Target, a NIF system FeS cluster assembly NifU C-terminal domain-containing protein: MEDLESKVVEAIKYVRPSLQNDGGDIEFVKLEGYKVYVRLQGACAGCMMAEMTLKNGVERMLKYNVDDKLEVVDLTLEER

Starting nanobody: QVQLQESGGGLVQAGGSLRLSCAASRSIDSFDAMNWYRQPPGMQRELVATITRSGRTNYADSVKGRFTISRDRARNTVYLQMNSLKPEDTGVYYCNAFWMSFKYSSYGFYWGQGTQVTVSS

Predicted structure:
């Protein structure tokens, strides 16, 4: 059985091509417990609500495809 | 609005085969991934198989080598070919689709109604 981090990294790849095609991307940074730290890249200035919506979509995807206890922390939003 | 309709479930003897279909109301190329889940009696839903936009597939360990996920883009349909069925494969099978758009800052998750698969010994 693959560990939790490996499953998270693989699942994040499901959305990268779509995000890259739209001029953005997502970077996996680390997993600590059930918190998945990512950077959503390419967000426009003043797009905090849009970035929060995308973060919530990644979180929902990970809950369904990996583990329902996972929570996503968007370091881009945190570092503003 | 997206609709997903599963079909192909039924009663089958152990060792038999079934092919499930999931018809989508829009182009399946618009989804980042489509999944099959199953819910055994009295248990939580579990992921069975995934097919991504690019055609990559992934399977739960319990079904590897027996189940194959595939798609027919012209019919907007995803399939689950289930071979060498076991009683423990019994459950309601659900189709699921997911997309995310950076351009529109939005996402969607869609579930079908489910189709019953019963494998008798």
């Amino acid at each position: 059985m693959e560990d939790l981090e490996s499953k998270v990294v693989e699942a994040i790849k499901y959305v990268r091509p779509s995000l890259q095609n739209d001029g953005g991307d997502i970077e996996f940074v680390k997993l600590e417990g059930y918190k998945v730290y990512v950077r959503l890249q390419g967000a426009c200035a003043g797009c905090m609500m849009a970035e929060m919506t995308l973060k919530n979509g990644v979180e929902r995807m990970l809950k369904y495809n990996v583990d329902d206890k996972l929570e996503v922390v968007d370091l881009t939003l945190e570092e503003r | 609005q997206v609709q997903l309709q599963e079909s192909g479930g039924g009663l089958v003897q152990a060792g038999g085969s079934l092919r499930l279909s999931c018809a989508a109301s829009r182009s399946i190329d618009s989804f980042d991934a489509m999944n099959w889940y199953r819910q055994p009696p009295g248990m939580q839903r579990e992921l069975v198989a995934t097919i991504t936009r690019s055609g990559r597939t992934n399977y739960a360990d319990s079904v590897k080598g027996r189940f194959t996920i595939s798609r027919d883009r012209a019919r907007n349909t995803v399939y689950l070919q289930m071979n060498s069925l076991k009683p423990e494969d019994t459950g309601v099978y659900y189709c699921n689709a997911f997309w995310m758009s950076f351009k529109y800052s939005s996402y969607g998750f869609y579930w079908g109604q489910g189709t019953q698969v019963t494998v008798s010994s």

The site is mostly helical. Target Tyr14, Val15, Leu19, Leu54, Met61 and Tyr64 offer hydrophobic surface, alongside polar Ser18, Asp22 and Asn65. The nanobody meets it with all three binding loops, CDR1 to CDR3, and some framework. Numbering is sequential along each chain.

All structures and outcomes here are computed predictions, untested by experiment. Every mutation is in the nanobody, and each mutant is built from and compared with the reference, the best design so far.

## Positions 107 and 109

Problem: What follows from changing tyrosine 107 to methionine and phenylalanine 109 to alanine in CDR3?

Solution: Predicted binding is greatly reduced, and no reliable pose emerges. Tyr107 lay against target Thr53, Asn56 and Gly57, and Phe109 against target Arg60, Met61 and Tyr64. Losing both rings probably removes too much packing.

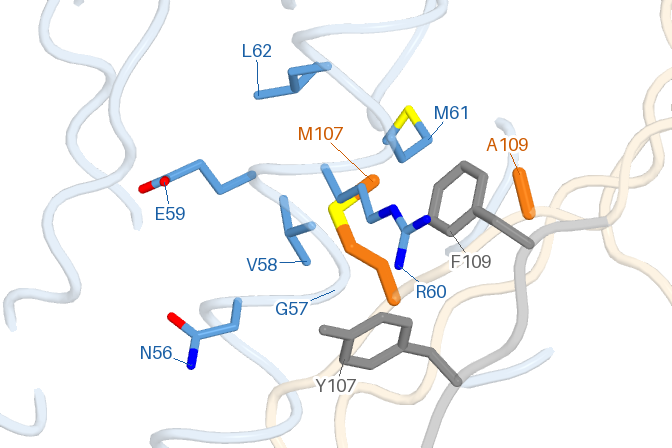
Tyrosine 107 to methionine and phenylalanine 109 to alanine, overlaid on the reference pose near target Gly57 and Arg60, with old side chains gray, new ones orange and the target blue. Each close-up shows one of several predicted models, with close polar atoms joined by dashes; some don't hold up in repeat predictions, and the text doesn't count them.

## Positions 98 and 109

Problem: What about phenylalanine 98 to tyrosine, also in CDR3, with phenylalanine 109 to leucine?

Solution: Again predicted binding is greatly reduced. Both original rings touched target Met61, but with the mutant's placement uncertain, contacts cannot show why.

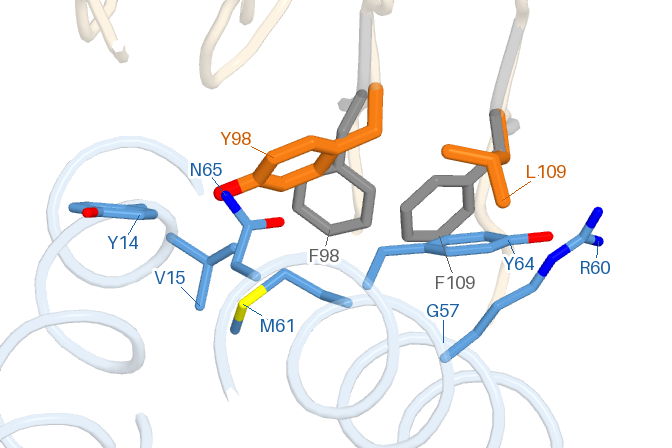
Phenylalanine 98 to tyrosine and phenylalanine 109 to leucine, overlaid on the reference pose near target Met61 and Tyr64.

## Positions 33 and 98

Problem: Suppose phenylalanine 98 to tyrosine comes with alanine 33 to leucine in CDR1?

Solution: Predicted binding is improved, and this mutant becomes the reference. Leu33 rests on target Tyr14, which alanine hardly reached. Tyr98 keeps target Met61, adds Val15 and hydrogen-bonds to the Gly57 backbone, which phenylalanine's ring cannot do. Either mutation, or both, may be responsible.

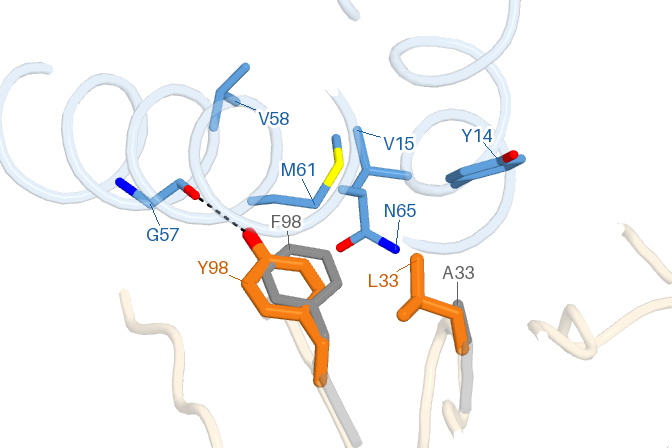
Alanine 33 to leucine and phenylalanine 98 to tyrosine, with target Tyr14, Gly57 and Met61.

## Positions 101 and 102

Problem: How do serine 101 to aspartate and phenylalanine 102 to leucine fare in CDR3?

Solution: They reduce predicted binding. Asp101 puts negative charge near target Asp22, probably repelling it. Leu102 loses the ring's contacts with target Asp22, Gly23, Gly24 and Gly42, and binder Lys103 also lets go of Asp22.

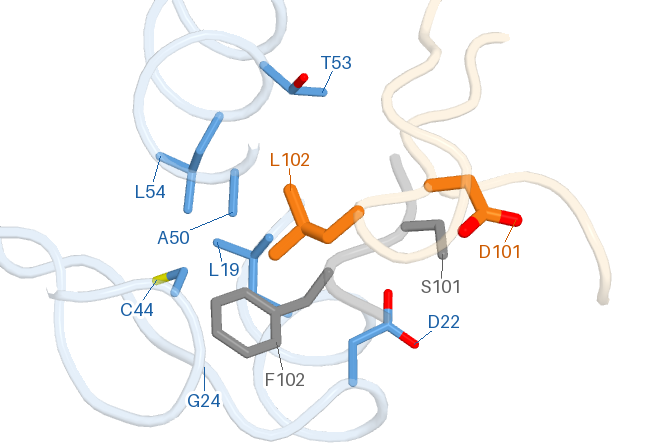
Serine 101 to aspartate and phenylalanine 102 to leucine, with target Leu19 and Asp22.

## Positions 32 and 98

Problem: What comes of aspartate 32 to threonine in CDR1, with tyrosine 98 to leucine?

Solution: Predicted binding is reduced. Thr32 preserves the hydrogen bond to target Ser18. Leu98 keeps target Met61 but loses Val15 and the bond to Gly57, making it the likelier cause.

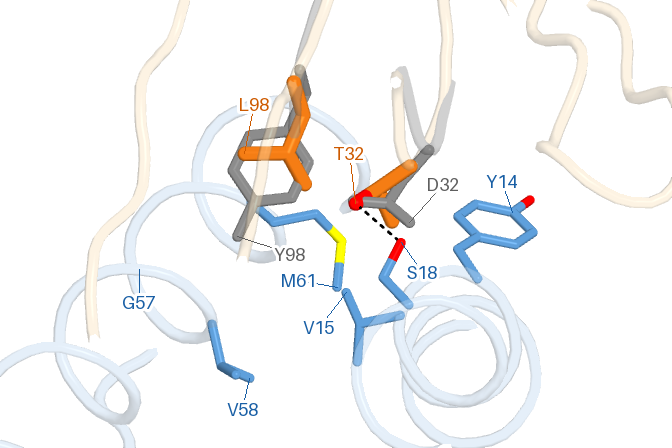
Aspartate 32 to threonine and tyrosine 98 to leucine, with target Ser18 and Gly57.

## Positions 33 and 107

Problem: And leucine 33 to asparagine with tyrosine 107 to histidine?

Solution: Predicted binding is sharply reduced, leaving no dependable pose. Leu33 covered target Tyr14, and Tyr107 spanned the target helix from Thr53 to Arg60. More polar replacements may cover these surfaces poorly.

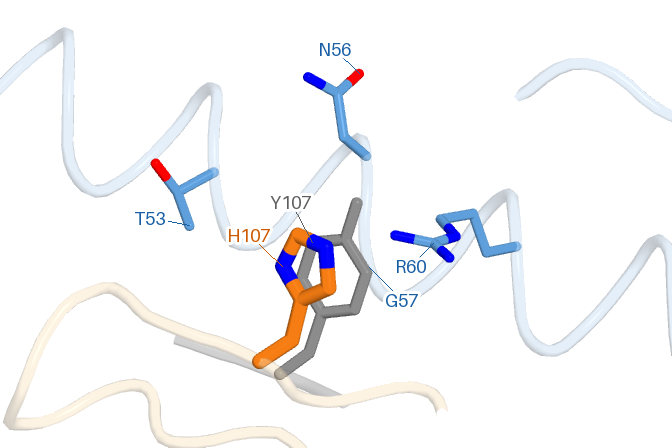
Tyrosine 107 to histidine, with target Thr53, Gly57 and Arg60.

## Positions 35, 100 and 105

Problem: What happens with asparagine 35 to lysine in CDR1, plus methionine 100 to phenylalanine and serine 105 to valine in CDR3?

Solution: Predicted binding is greatly reduced, and the complex is uncertain. Asn35 hydrogen-bonded to target Asn65, Ser105 touched target Ala50, and Met100 sat among target Leu19, Leu54, Gly57 and Val58. A rigid ring might crowd that patch, though no mutation is isolated.

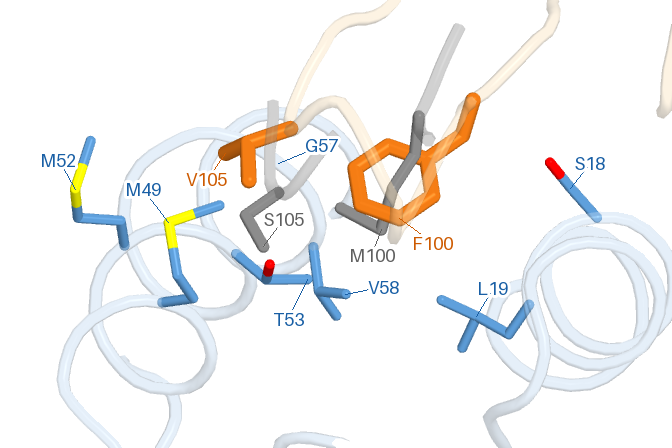
Methionine 100 to phenylalanine and serine 105 to valine, with target Leu19, Thr53 and Val58.

## Positions 52, 106 and 109

Problem: Where do threonine 52 to asparagine in CDR2, serine 106 to aspartate and phenylalanine 109 to leucine lead?

Solution: To reduced predicted binding, although Asn52 adds a hydrogen bond to the backbone of target Tyr14. Position 106 only grazes the target either way. Leu109 loses target Met61, and binder Phe102 loses target Asp22 and Gly23. Which loss matters is unclear.

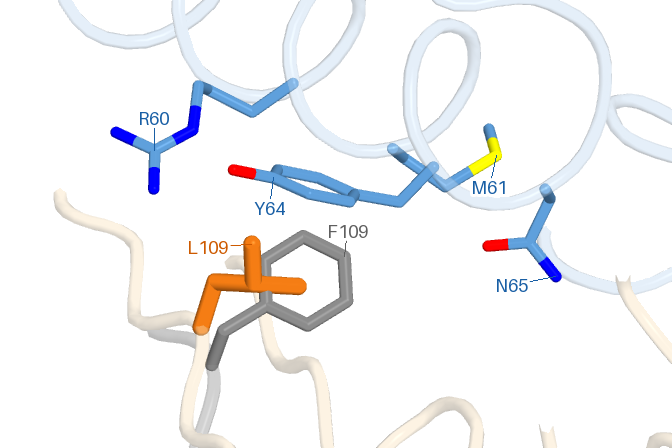
Phenylalanine 109 to leucine, with target Arg60, Met61 and Tyr64.

## Positions 98 and 106

Problem: What do tyrosine 98 to valine and serine 106 to asparagine do?

Solution: The pair reduces predicted binding. Asn106 remains peripheral, while Val98, apparently too short, makes no consistent contact. Binder Met100 and Phe102 both lose target Leu19.

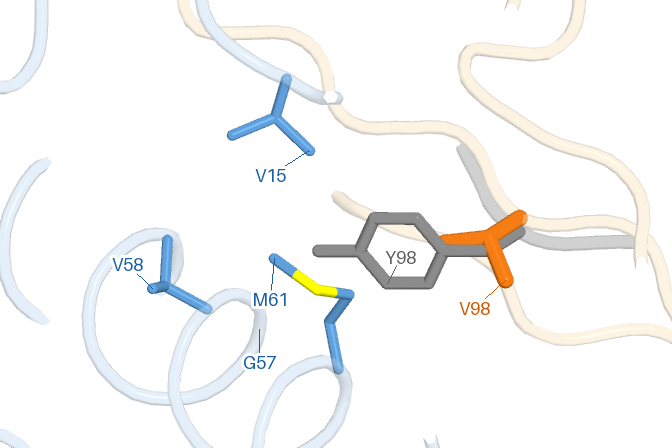
Tyrosine 98 to valine, with target Val15, Gly57 and Met61.

## Methionines at 107 and 109

Problem: How does tyrosine 107 to methionine fare with phenylalanine 109 to methionine?

Solution: Predicted binding is reduced. Met107 retains only target Gly57, and Met109 loses target Met61. A flexible chain at 107 seems a poor substitute for a broad ring.

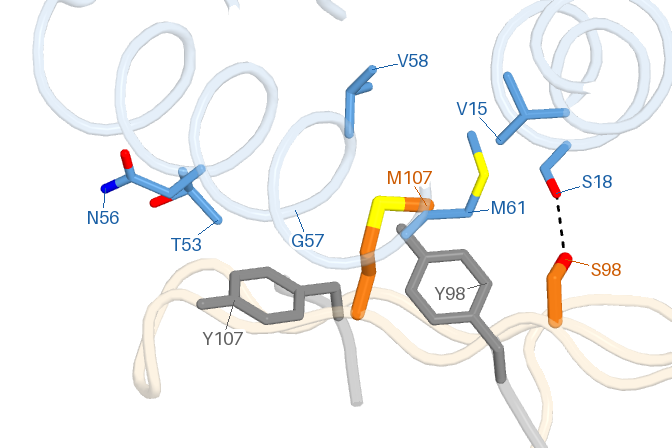
Tyrosine 107 to methionine and tyrosine 98 to serine, with target Val15, Thr53 and Gly57.

## Positions 52, 98 and 107

Problem: What of threonine 52 to leucine, tyrosine 98 to serine and tyrosine 107 to methionine?

Solution: Predicted binding is greatly reduced, with no trustworthy pose. Both tyrosines engaged the target helix around Gly57, so removing them together plausibly unseats CDR3.

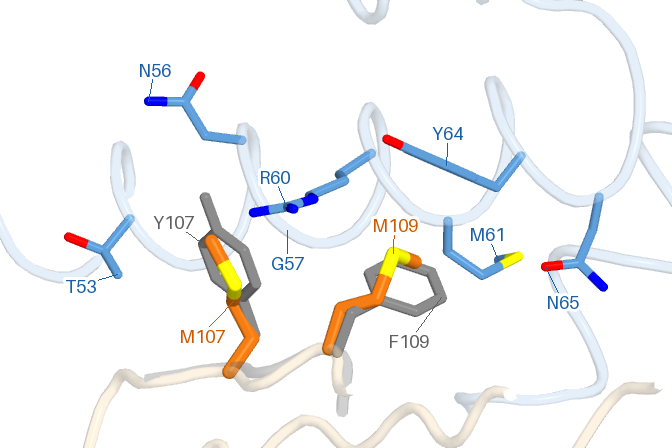
Tyrosine 107 to methionine and phenylalanine 109 to methionine, with target Gly57, Arg60 and Tyr64.

## Positions 103 and 105

Problem: Do lysine 103 to serine and serine 105 to glycine make a difference?

Solution: Yes, predicted binding is reduced. Ser103 still holds target Asp22 through a backbone hydrogen bond, but Gly105 scarcely reaches target Ala50. Glycine may also loosen the loop.

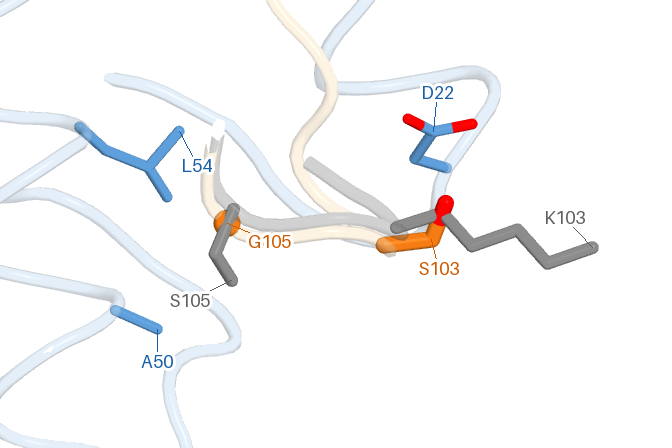
Lysine 103 to serine and serine 105 to glycine, with target Asp22 and Ala50.

## Positions 32 and 105

Problem: What results from aspartate 32 to glutamate with serine 105 to threonine?

Solution: Predicted binding is reduced. Glu32 still bonds to target Ser18 and Thr105 still touches target Ala50, so the contacts offer no explanation.

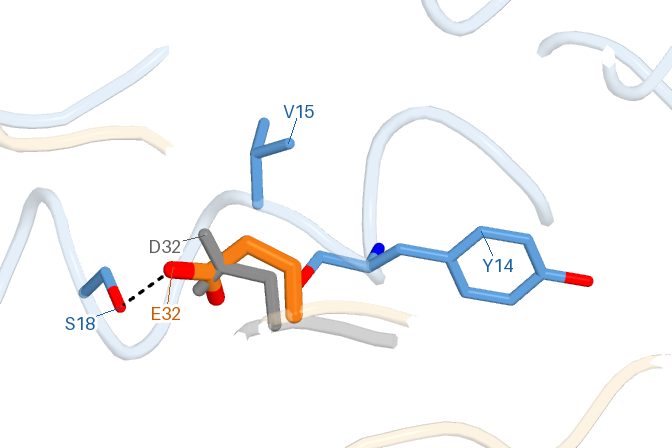
Aspartate 32 to glutamate, with target Val15 and Ser18.

## Threonine at 32, histidine at 105

Problem: And aspartate 32 to threonine with serine 105 to histidine?

Solution: This too reduces predicted binding. Contacts with target Ser18 and Ala50 survive, and Thr32 adds target Val15. Added contact evidently guarantees nothing, and the cause remains unclear.

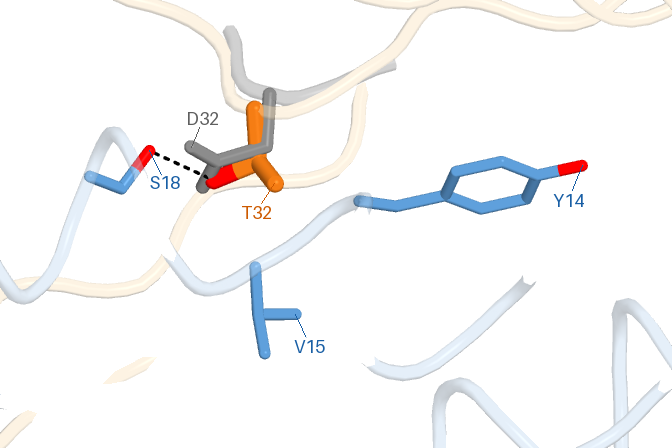
Aspartate 32 to threonine, with target Val15 and Ser18.

## Positions 33 and 35

Problem: How does CDR1 take leucine 33 to isoleucine and asparagine 35 to leucine?

Solution: Predicted binding is greatly reduced, and the nanobody cannot be placed reliably. Isoleucine branches nearer the backbone and may fit target Tyr14 less well, while leucine's side chain cannot hydrogen-bond to target Asn65.

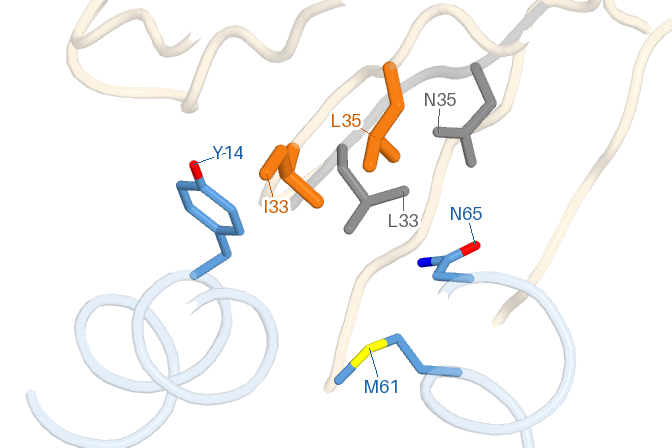
Leucine 33 to isoleucine and asparagine 35 to leucine, with target Tyr14 and Asn65.

## Positions 52, 100 and 109

Problem: What follows from threonine 52 to valine, methionine 100 to leucine and phenylalanine 109 to leucine?

Solution: Predicted binding is improved, giving a new reference. Val52 stays on target Tyr14, and Leu100 trades target Gly57 and Val58 for Val15 while keeping Leu19 and Leu54. Both plausibly suit these hydrophobic surfaces. Leu109 holds target Arg60 and Tyr64, and its presence in earlier losing mutants suggests that context matters.

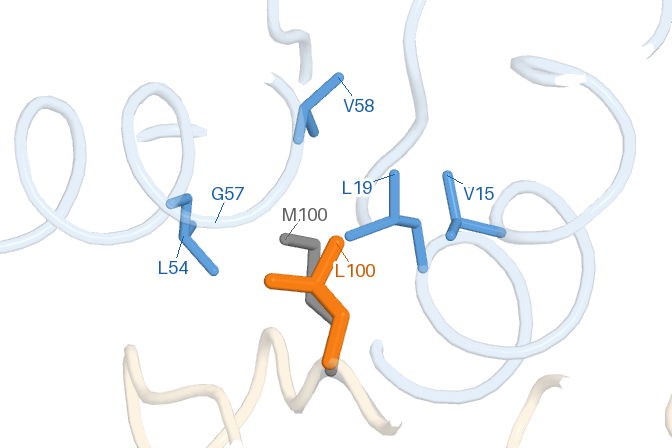
Methionine 100 to leucine, with target Val15, Leu19 and Leu54.

## Positions 35 and 100

Problem: What about asparagine 35 to tryptophan with leucine 100 to isoleucine?

Solution: Together they improve predicted binding, and both are kept. Trp35 lies against target Tyr64 and Asn65 and hydrogen-bonds to the Tyr64 backbone, a bond that binder Tyr37 gives up. Ile100 adds target Gly57, and framework Arg45 now engages target Lys63 and Tyr64. Broader packing may explain the gain.

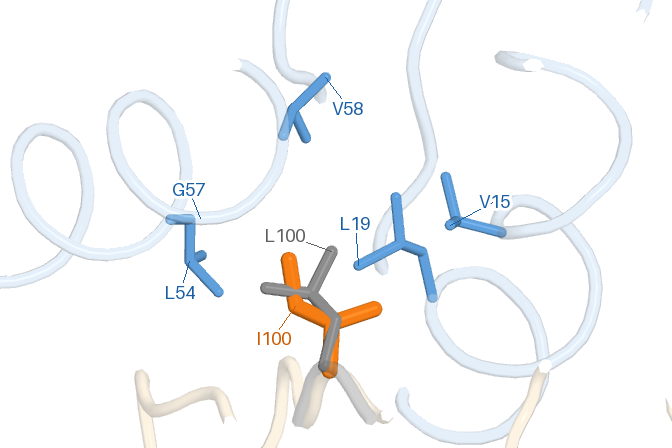
Leucine 100 to isoleucine, with target Val15, Leu19, Leu54 and Gly57.

## What the target wants

This last mutant is the best overall, with predicted binding greatly improved over the start. It carries Leu33, Trp35, Val52, Tyr98, Ile100 and Leu109.

Final nanobody: QVQLQESGGGLVQAGGSLRLSCAASRSIDSFDLMWWYRQPPGMQRELVATIVRSGRTNYADSVKGRFTISRDRARNTVYLQMNSLKPEDTGVYYCNAYWISFKYSSYGLYWGQGTQVTVSS

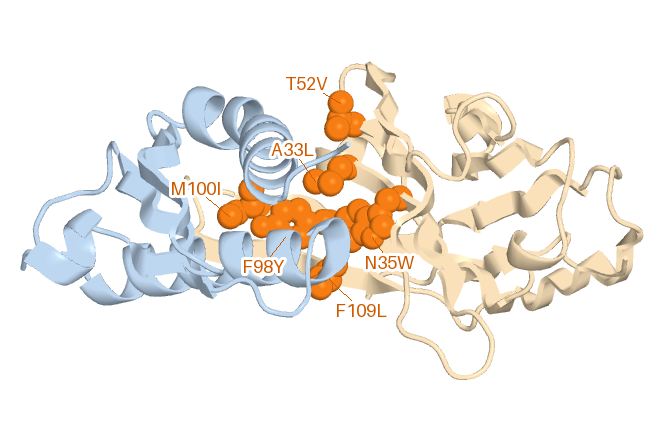
The final complex, with the target pale blue, the nanobody pale orange and side chains that differ from the start as orange spheres.

The predictions favor aliphatic side chains on the hydrophobic patches: binder Leu33 and Val52 on target Tyr14, and binder Ile100 among target Val15, Leu19 and Leu54. They favor rings that both pack and donate a hydrogen bond to the target backbone at binder positions 35 and 98. They also favor keeping binder Phe102 against the target's glycine-rich loops and binder Tyr107 along its helix, whereas leucine can serve at 109.

At the polar edges, the best design retains Asp32, Ser101, Lys103 and Ser105. The predictions argue against negative charge beside target Asp22 and against shrinking the binder's rings at 98, 102 or 107. Because mutations always come in combination here, each single-position preference is an inference.